Designing a minibinder against a plasmid mobilization protein

The target is a plasmid mobilization protein from Frankiaceae, or possibly one domain of it. The site is almost entirely helical and mixes leucines, valines and methionines with charged and polar residues. The chemical problem is to cover nonpolar surface closely without crowding it or stranding a charge away from water.

Target sequence: MGRQGAVGHRQHQRPARHHRCNLRFDDDEYAEIAAAARAVDLTPAGFLAEAGLAVARNTRLPMESVEREEMRELVRLAELVRRVGTNVNQAVALYHTTGVAPPALLTVAEMTTRVMRQIDMLATQIGRRIQP

The starting design is a 94-residue minibinder that cannot be placed on the target with confidence.

Starting sequence: SEAIREAIEALREQREVLEKMAEVLYELIRLGGRDPERARELERELRELFREFERLQERIDFRGLWESFVEFMRRNYPDFEPDPEEEEAFLNPR

Modelled complex:
């Protein structure tokens, strides 16, 4: 497991961070950093560490593509969920009219199950990325 | 992040409704047209679940969700600029 040595942090089980960077800012730059850190309940150093890690893990080009894709997937999932509801409604209406379970009823049931699981995956993934 | 948190919460609740809908759908399939009284009970249950599903869908504040996402991105990535076409599609799905 990624043991990096100990630096006091909010996770007592994990090794602390061992490496330091000396950074210098003018007053305006530091005020902006401090304000941003305060907005998410982090120290300026903690904020800079998390921001640098986020950038390093998501390059500018892949980050823009992944972030856009995640938002598109949320919209697409909402549309898929609405479509499942419509398809259920139509299949049930056909069943009511004919008195016979149509083949579409099984298809809709299977689709509903798959979309349910896609919601779990996407909602968890998005929640993880957007919370500091 | 409040709008994002609420959207995720609504989607998780919709997942539970979808699971119940799937169970009722499979029971309708097992009935195979037998026992019309039971089938009518299941259809009524599906309508109730569908109404709950729609109510949860309306809880999602898509504008607030988008605005929260943009603010998060600008705070963490200063060069971020939202794509106007994606914003339009997200706020007005069609």
């Amino acid at each position: 497991m990624g043991r990096q040595g100990a630096v006091g942090h909010r996770q007592h089980q994990r090794p602390a961070r061992h490496h330091r960077c000396n950074l210098r800012f003018d007053d305006d730059e530091y005020a902006e950093i401090a304000a941003a850190a305060r907005a998410v309940d982090l120290t300026p150093a903690g904020f800079l560490a998390e921001a640098g890690l986020a950038v390093a893990r998501n390059t500018r080009l892949p980050m823009e593509s992944v972030e856009r894709e995640e938002m598109r997937e949320l919209v697409r999932l909402a549309e898929l969920v609405r479509r499942v509801g419509t398809n259920v409604n139509q299949a049930v209406a056909l069943y009511h009219t004919t008195g016979v379970a149509p083949p579409a009823l099984l298809t809709v049931a299977e689709m509903t199950t798959r979309v349910m699981r896609q919601i779990d995956m996407l909602a968890t993934q998005i929640g993880r990325r957007i919370q500091p | 992040s409040e709008a994002i948190r609420e959207a995720i919460e609504a989607l998780r609740e919709q997942r539970e409704v979808l699971e119940k809908m799937a169970e009722v759908l499979y029971e309708l399939i097992r009935l195979g047209g037998r026992d019309p009284e039971r089938a009518r009970e299941l259809e009524r249950e599906l309508r109730e679940l569908f109404r709950e599903f729609e109510r949860l869908q309306e809880r999602i504040d898509f504008r607030g969700l988008w605005e929260s996402f943009v603010e998060f991105m600008r705070r963490n990535y200063p060069d971020f600029e939202p794509d106007p076409e994606e914003e339009e599609a997200f706020l007005n799905p069609r």

All structures and binding effects here are computed, and none is measured. Each variant is made from, and compared with, the best design so far, called the working design. Substitutions always belong to the binder, and target residues are marked as such.

1. Problem: Up, down, or flat: predicted binding after L18F + E19G + A39E + R75E? Solution: Flat. The substitutions enlarge a nonpolar side chain and remove an acid in helix 1, add an acid in helix 2, and reverse a charge in helix 3. Neither design has a reliable pose, so there are no contacts to interpret. The starting design stays.

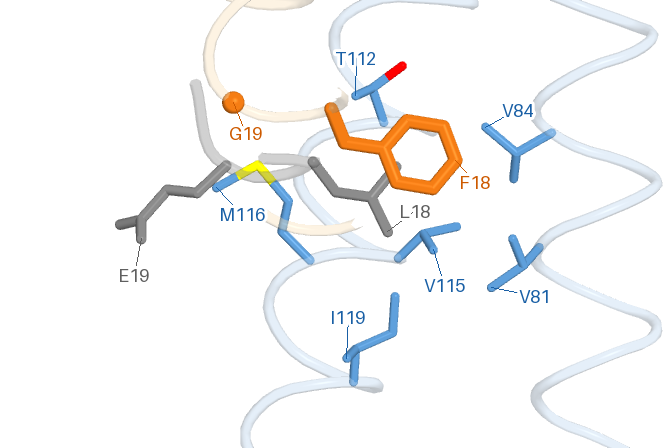
L18F and E19G with target Val84, Thr112 and Met116, showing old side chains in gray, new ones in orange and target residues in blue. Here and below, any dashes link polar atoms that lie close in one sampled model; only those that persist from model to model count as bonds in the text.

2. Problem: Evaluate F72I: is it predicted to be a better binder, a worse binder, or equivalent? Solution: A better binder. A credible pose emerges, with Ile72 in helix 3 resting against target Met71. The smaller, branched side chain may fit beside methionine more easily than the ring, though there is no trustworthy earlier pose for comparison. F72I enters the working design.

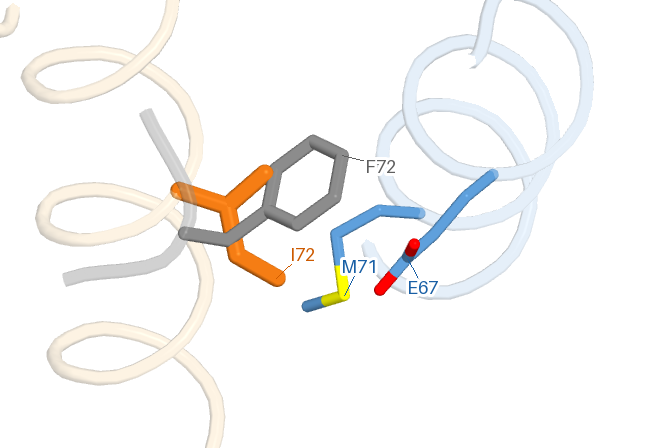
F72I with target Glu67 and Met71.

3. Problem: Does F90V weaken the predicted interaction between binder and target? Solution: No, it is essentially unaffected. Like Phe90 in helix 4, Val90 contacts target Val75 and Glu79 and makes a backbone hydrogen bond to target Arg82. Binder Glu86 also gains a salt bridge with target Arg72. The ring appears dispensable, plausibly because the hydrogen bond does not need it. The working design is unchanged.

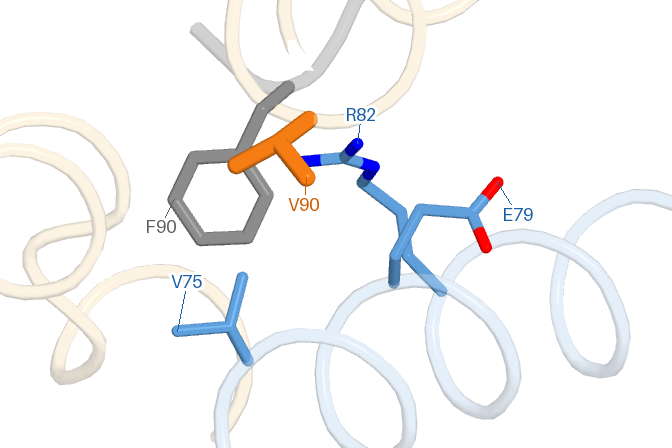
F90V with target Val75, Glu79 and Arg82.

4. Problem: Is predicted binding up, down, or flat after Y77F? Solution: Flat. Loop residue Tyr77 leans on target Arg68 and hydrogen-bonds to it. Phe77 lacks the hydroxyl and, in a different pose, meets target Met63, Arg129 and Ile130. These contacts may offset the loss, but the altered pose clouds the comparison. Tyr77 stays.

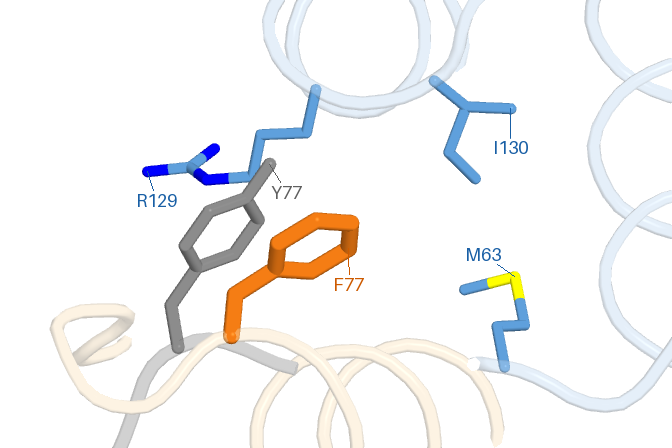
Y77F with target Met63, Arg129 and Ile130.

5. Problem: Evaluate L11A + L65I + Y77K: better, worse, or equivalent in the prediction? Solution: Worse, and the pose becomes uncertain. In the working design, Leu11 in helix 1 touches target Val81, Leu65 in helix 3 covers target Met71 and Leu74, and Tyr77 bonds to target Arg68. Trimming one leucine, reshaping another or putting lysine near arginine could each be costly. The variant is dropped.

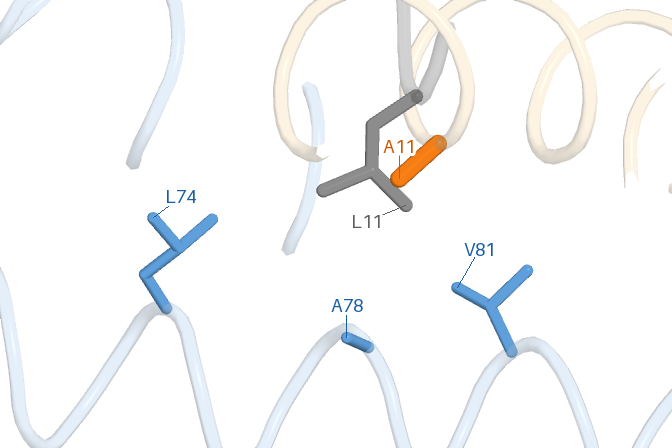
L11A with target Leu74, Ala78 and Val81.

6. Problem: Is R12K + I29W + A39M expected to weaken the interaction? Solution: Yes, and no dependable pose remains. Beforehand, Arg12 grazes target Ala123 and Gly127, Ile29 in helix 1 sits against target Leu105 and Leu106, and Ala39 meets target Tyr95. Tryptophan and methionine may overcrowd the latter two spots, although neither is tested alone. Nothing is carried forward.

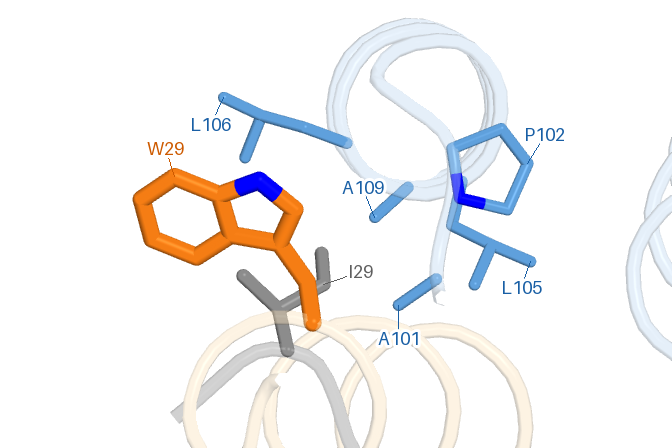
I29W with target Leu105, Leu106 and Ala109.

7. Problem: Up, down, or flat: computed binding after R94M? Solution: Down, with confidence in the pose lost. Arg94, the binder's last residue, has no persistent contact with the target, so the contacts do not explain why removing its charge matters. Arg94 stays.

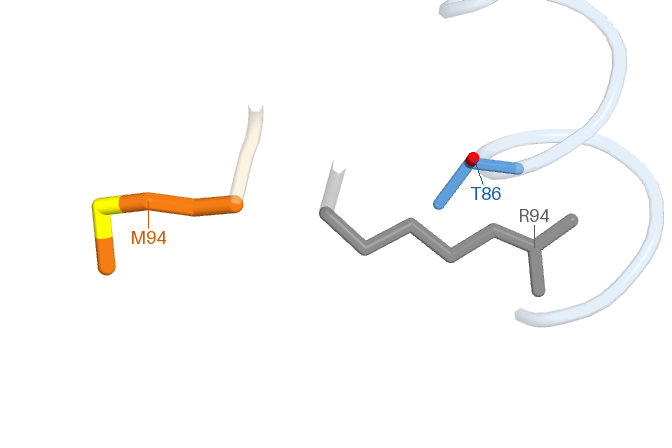
R94M with target Thr86.

8. Problem: Evaluate L25M: a better, worse, or equivalent binder, as modelled? Solution: A far better binder. Leu25 in helix 1 touches target Leu105 and Ala109, while Met25 also reaches target Val88, Val108 and Thr112. Its longer, flexible, unbranched side chain probably fills nonpolar space that leucine cannot reach. Elsewhere, binder Arg47 gains contact with target Val92, and binder Ala39 leaves target Tyr95. L25M joins the working design.

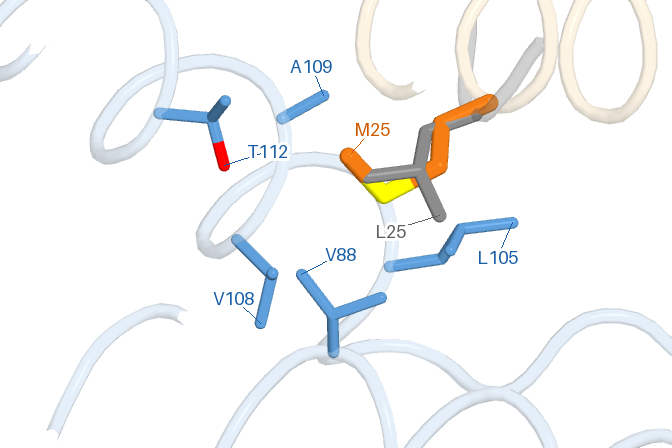
L25M with target Val88, Leu105, Val108, Ala109 and Thr112.

9. Problem: Does R12D + E43R + N76V weaken the modelled interaction? Solution: Yes, greatly. Glu43 in helix 2 contacts target Tyr95 and hydrogen-bonds to target His96, whereas Arg43 keeps only the tyrosine. Val76 in helix 3 cannot make Asn76's hydrogen bond to target Glu64, and position 12 remains marginal. As the pose shifts, binder Met25 loses target Val88 and binder Gln57 loses target Arg82. The damage may be shared, and the variant is discarded.

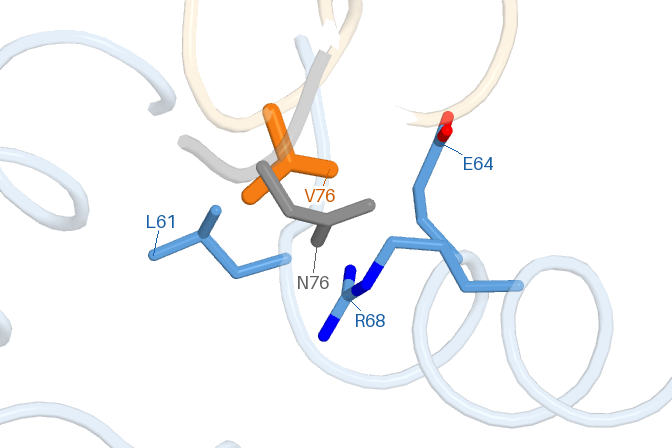
N76V with target Leu61, Glu64 and Arg68.

10. Problem: Is predicted binding up, down, or flat after E43D + F50E + L65W + F90W? Solution: Sharply down, with no reliable pose. Helix 2's Phe50 lies over target Gly85 and Asn89, where glutamate might bury a charge. Asp43 may be too short for Glu43's bond to target His96. Tryptophans could crowd target Met71 and Leu74 at position 65, or target Val75 at position 90. No single cause is isolated, and none of these is kept.

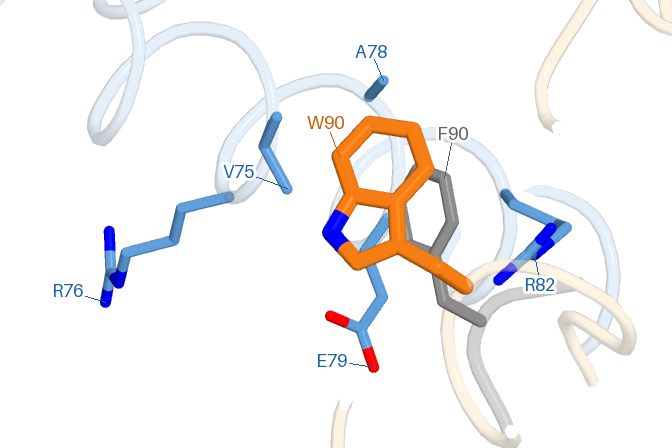
F90W with target Val75, Glu79 and Arg82.

11. Problem: Evaluate L11M + F62V + L65V + P93F: predicted better, worse, or equivalent? Solution: Far worse, and the binder can no longer be placed confidently. Valines shrink two helix 3 residues: Phe62, which covers target Ala78 and Arg82, and Leu65, which covers target Met71 and Leu74. Leu11 against target Val81 and loop residue Pro93 against target Arg82 also change. Lost packing is plausible, though chemical similarity alone cannot single out a cause. The working design stands.

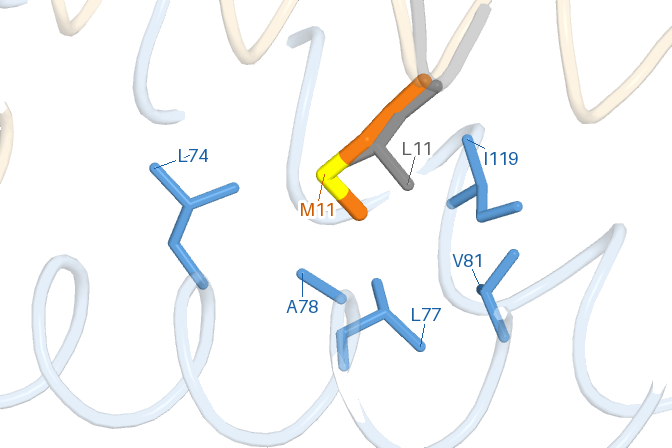
L11M with target Leu74, Ala78 and Val81.

12. Problem: Is E43L + R47E + F50Y + F53H predicted to weaken the interaction? Solution: No, it tightens. Along helix 2, Leu43 adds target Val92 to its contacts with target Tyr95 and His96, and Glu47 takes over the hydrogen bond to that histidine. Tyr50 keeps Phe50's partners. His53 gives up target Gly85 but hydrogen-bonds to the backbone of target Val81. Binder Gln14 and Leu18 gain target Val81 and Val84, respectively. Polar and nonpolar groups seem better distributed, and the whole set is carried forward.

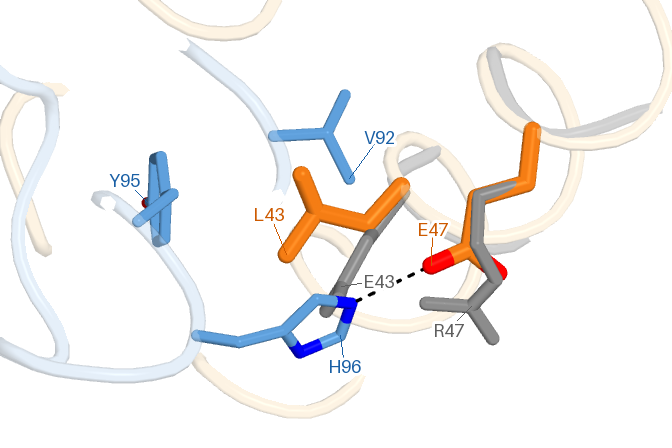
E43L and R47E with target Val92, Tyr95 and His96.

13. Problem: Up, down, or flat: expected binding after R12K + R15A + I29M + H53L? Solution: Far down. In helix 1, Ala15 retains target Ile119 but loses Arg15's packing on target Met116 and salt bridge with target Asp120. Leu53 cannot make the hydrogen bond to target Val81, and Met29 loses target Leu106. Binder Leu11 and Leu65 also shed contacts. Lys12's firmer touch on target Ala123 evidently cannot compensate, and the variant is set aside.

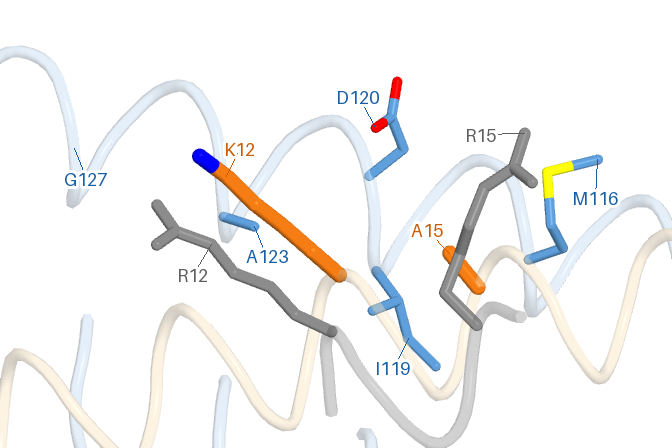
R15A and R12K with target Met116, Ile119, Asp120 and Ala123.

14. Problem: Evaluate Q57H: is the predicted binder better, worse, or equivalent? Solution: Equivalent. Glutamine and histidine at this helix 2 position both rest on target Arg82. The pose shifts, and gains such as a salt bridge from binder Glu54 to target Arg82 appear to balance packing lost by binder Leu18, Phe62 and Trp66. Gln57 stays.

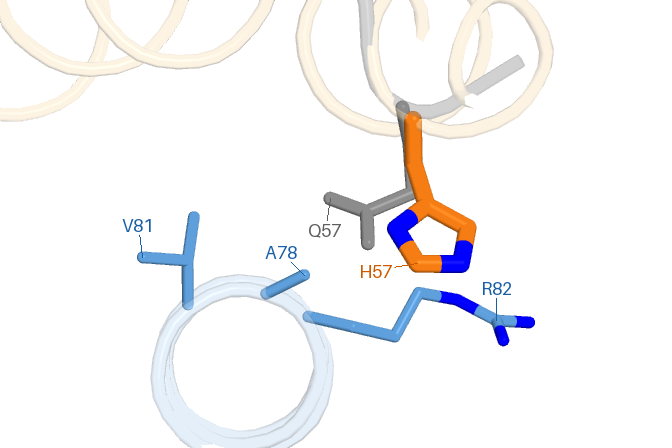
Q57H with target Ala78, Val81 and Arg82.

15. Problem: Does L43A + S68T + N76Y weaken the computed interaction? Solution: No, it is essentially unaffected. Ala43 keeps target Tyr95 but loses target Val92 and His96. In helix 3, Thr68 meets target Met71 more fully than serine does, and Tyr76 keeps target Arg68 while adding hydrogen bonds to the backbone of target Glu64 and Ser65. Gains and losses may cancel. The working design is unchanged.

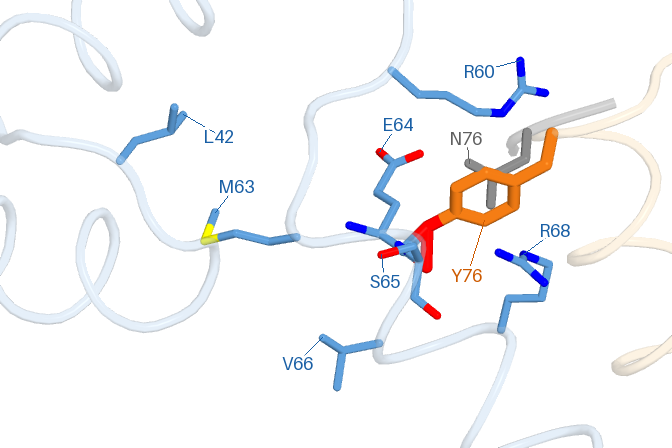
N76Y with target Glu64, Ser65 and Arg68.

16. Problem: Is modelled binding up, down, or flat after I4V + I8W + S68A? Solution: Up. Ile8 in helix 1 touches only target Ile126, whereas Trp8 spreads across target Leu74, Ile119, Leu122, Ala123 and Ile126. Binder Leu11 also gains target Ala78. Val4 still contacts target Met71, and Ala68 still just brushes it. The broad indole ring suits this nonpolar patch and is the likeliest contributor, though it is not tested alone. All three join the working design.

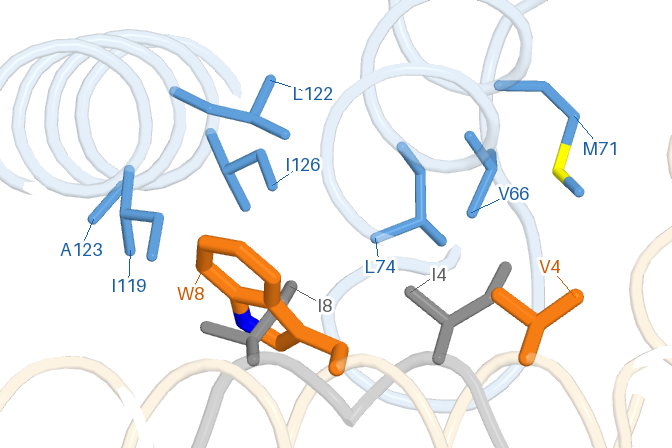
I8W and I4V with target Met71, Leu74, Ile119, Leu122 and Ile126.

17. Problem: Evaluate R12A + M25I + E47D + L65N: better, worse, or equivalent by prediction? Solution: Far worse. Ile25 retreats to target Leu105 and Ala109, as leucine did, again suggesting that methionine's reach matters. Polar Asn65 abandons target Met71 and Leu74, Asp47 keeps the bond to target His96 but loses target Val92, and Ala12 has no lasting contact. The pose shifts, exchanging other contacts and pulling binder Trp8 off target Leu122. The variant is dropped.

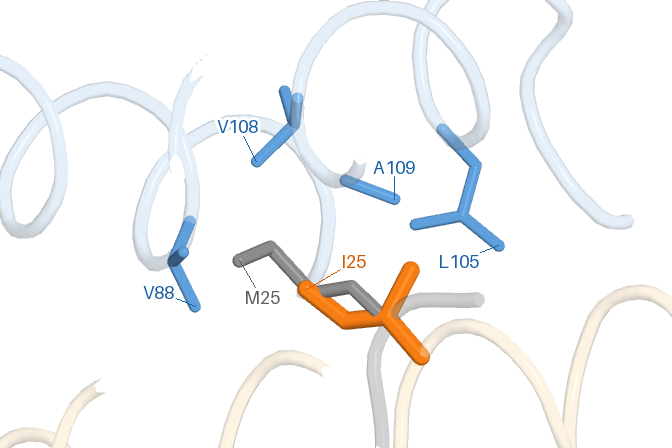
M25I with target Val88, Leu105, Val108 and Ala109.

18. Problem: Is E19G + A22G + Q57E expected to weaken the interaction? Solution: No, it is essentially unaffected. In helix 1, Gly19 only skims target Met116, on which Glu19 rests, and position 22 remains barely in reach of target Thr112. Glu57 contacts target Arg82 as glutamine does, forming no salt bridge despite its charge. These positions seem tolerant, and the working design stands.

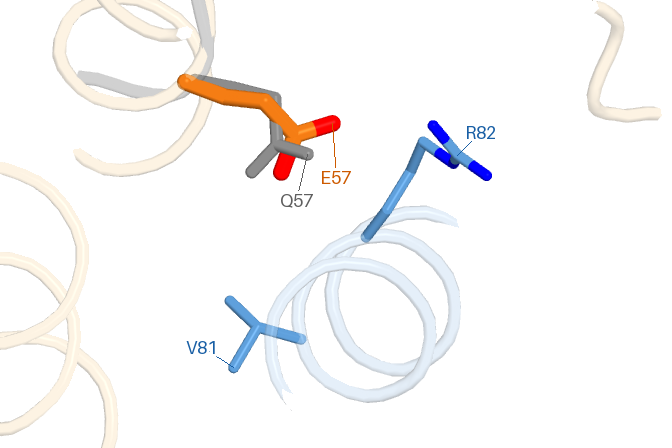
Q57E with target Val81 and Arg82.

The best design overall is variant 16, carrying I4V + I8W + L25M + E43L + R47E + F50Y + F53H + S68A + F72I. It is predicted to bind far better than the start, with a confidently modelled interface.

Final sequence: SEAVREAWEALREQREVLEKMAEVMYELIRLGGRDPERARELLRELEELYREHERLQERIDFRGLWEAFVEIMRRNYPDFEPDPEEEEAFLNPR

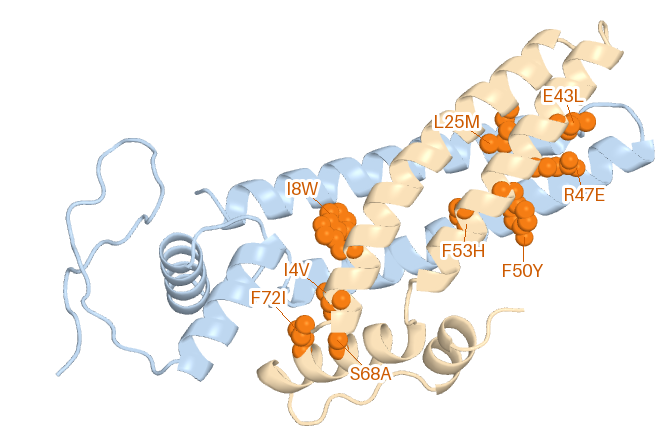
The final complex, with the target in pale blue, the binder in pale orange and side chains that differ from the start as orange spheres.

The predictions favor close nonpolar packing along the target's helices. The clearest evidence comes from single substitutions: flexible Met25 reaching among target Val88, Leu105, Val108, Ala109 and Thr112, and compact Ile72 beside target Met71. They also favor, as part of a combination, a broad aromatic at binder position 8 over target Leu74, Ile119, Leu122 and Ile126. Binder Leu11, Ile29, Leu43, Tyr50, Phe62 and Leu65 extend the packed surface.

The favored polar residues have specific partners: binder Arg15 with target Asp120, Glu47 with target His96, and His53 with the backbone of target Val81. Binder positions 19, 22, 57 and 90 accept the replacements tried with little predicted effect.

The predictions argue against branched side chains at binder position 25, stripping away those polar partnerships, and replacing Arg94, for which the contacts offer no reason. Changing Leu11, Ile29 or Leu65, or placing an acid at position 50, also looks risky. Those warnings are softer, because each comes from variants in which several residues change together.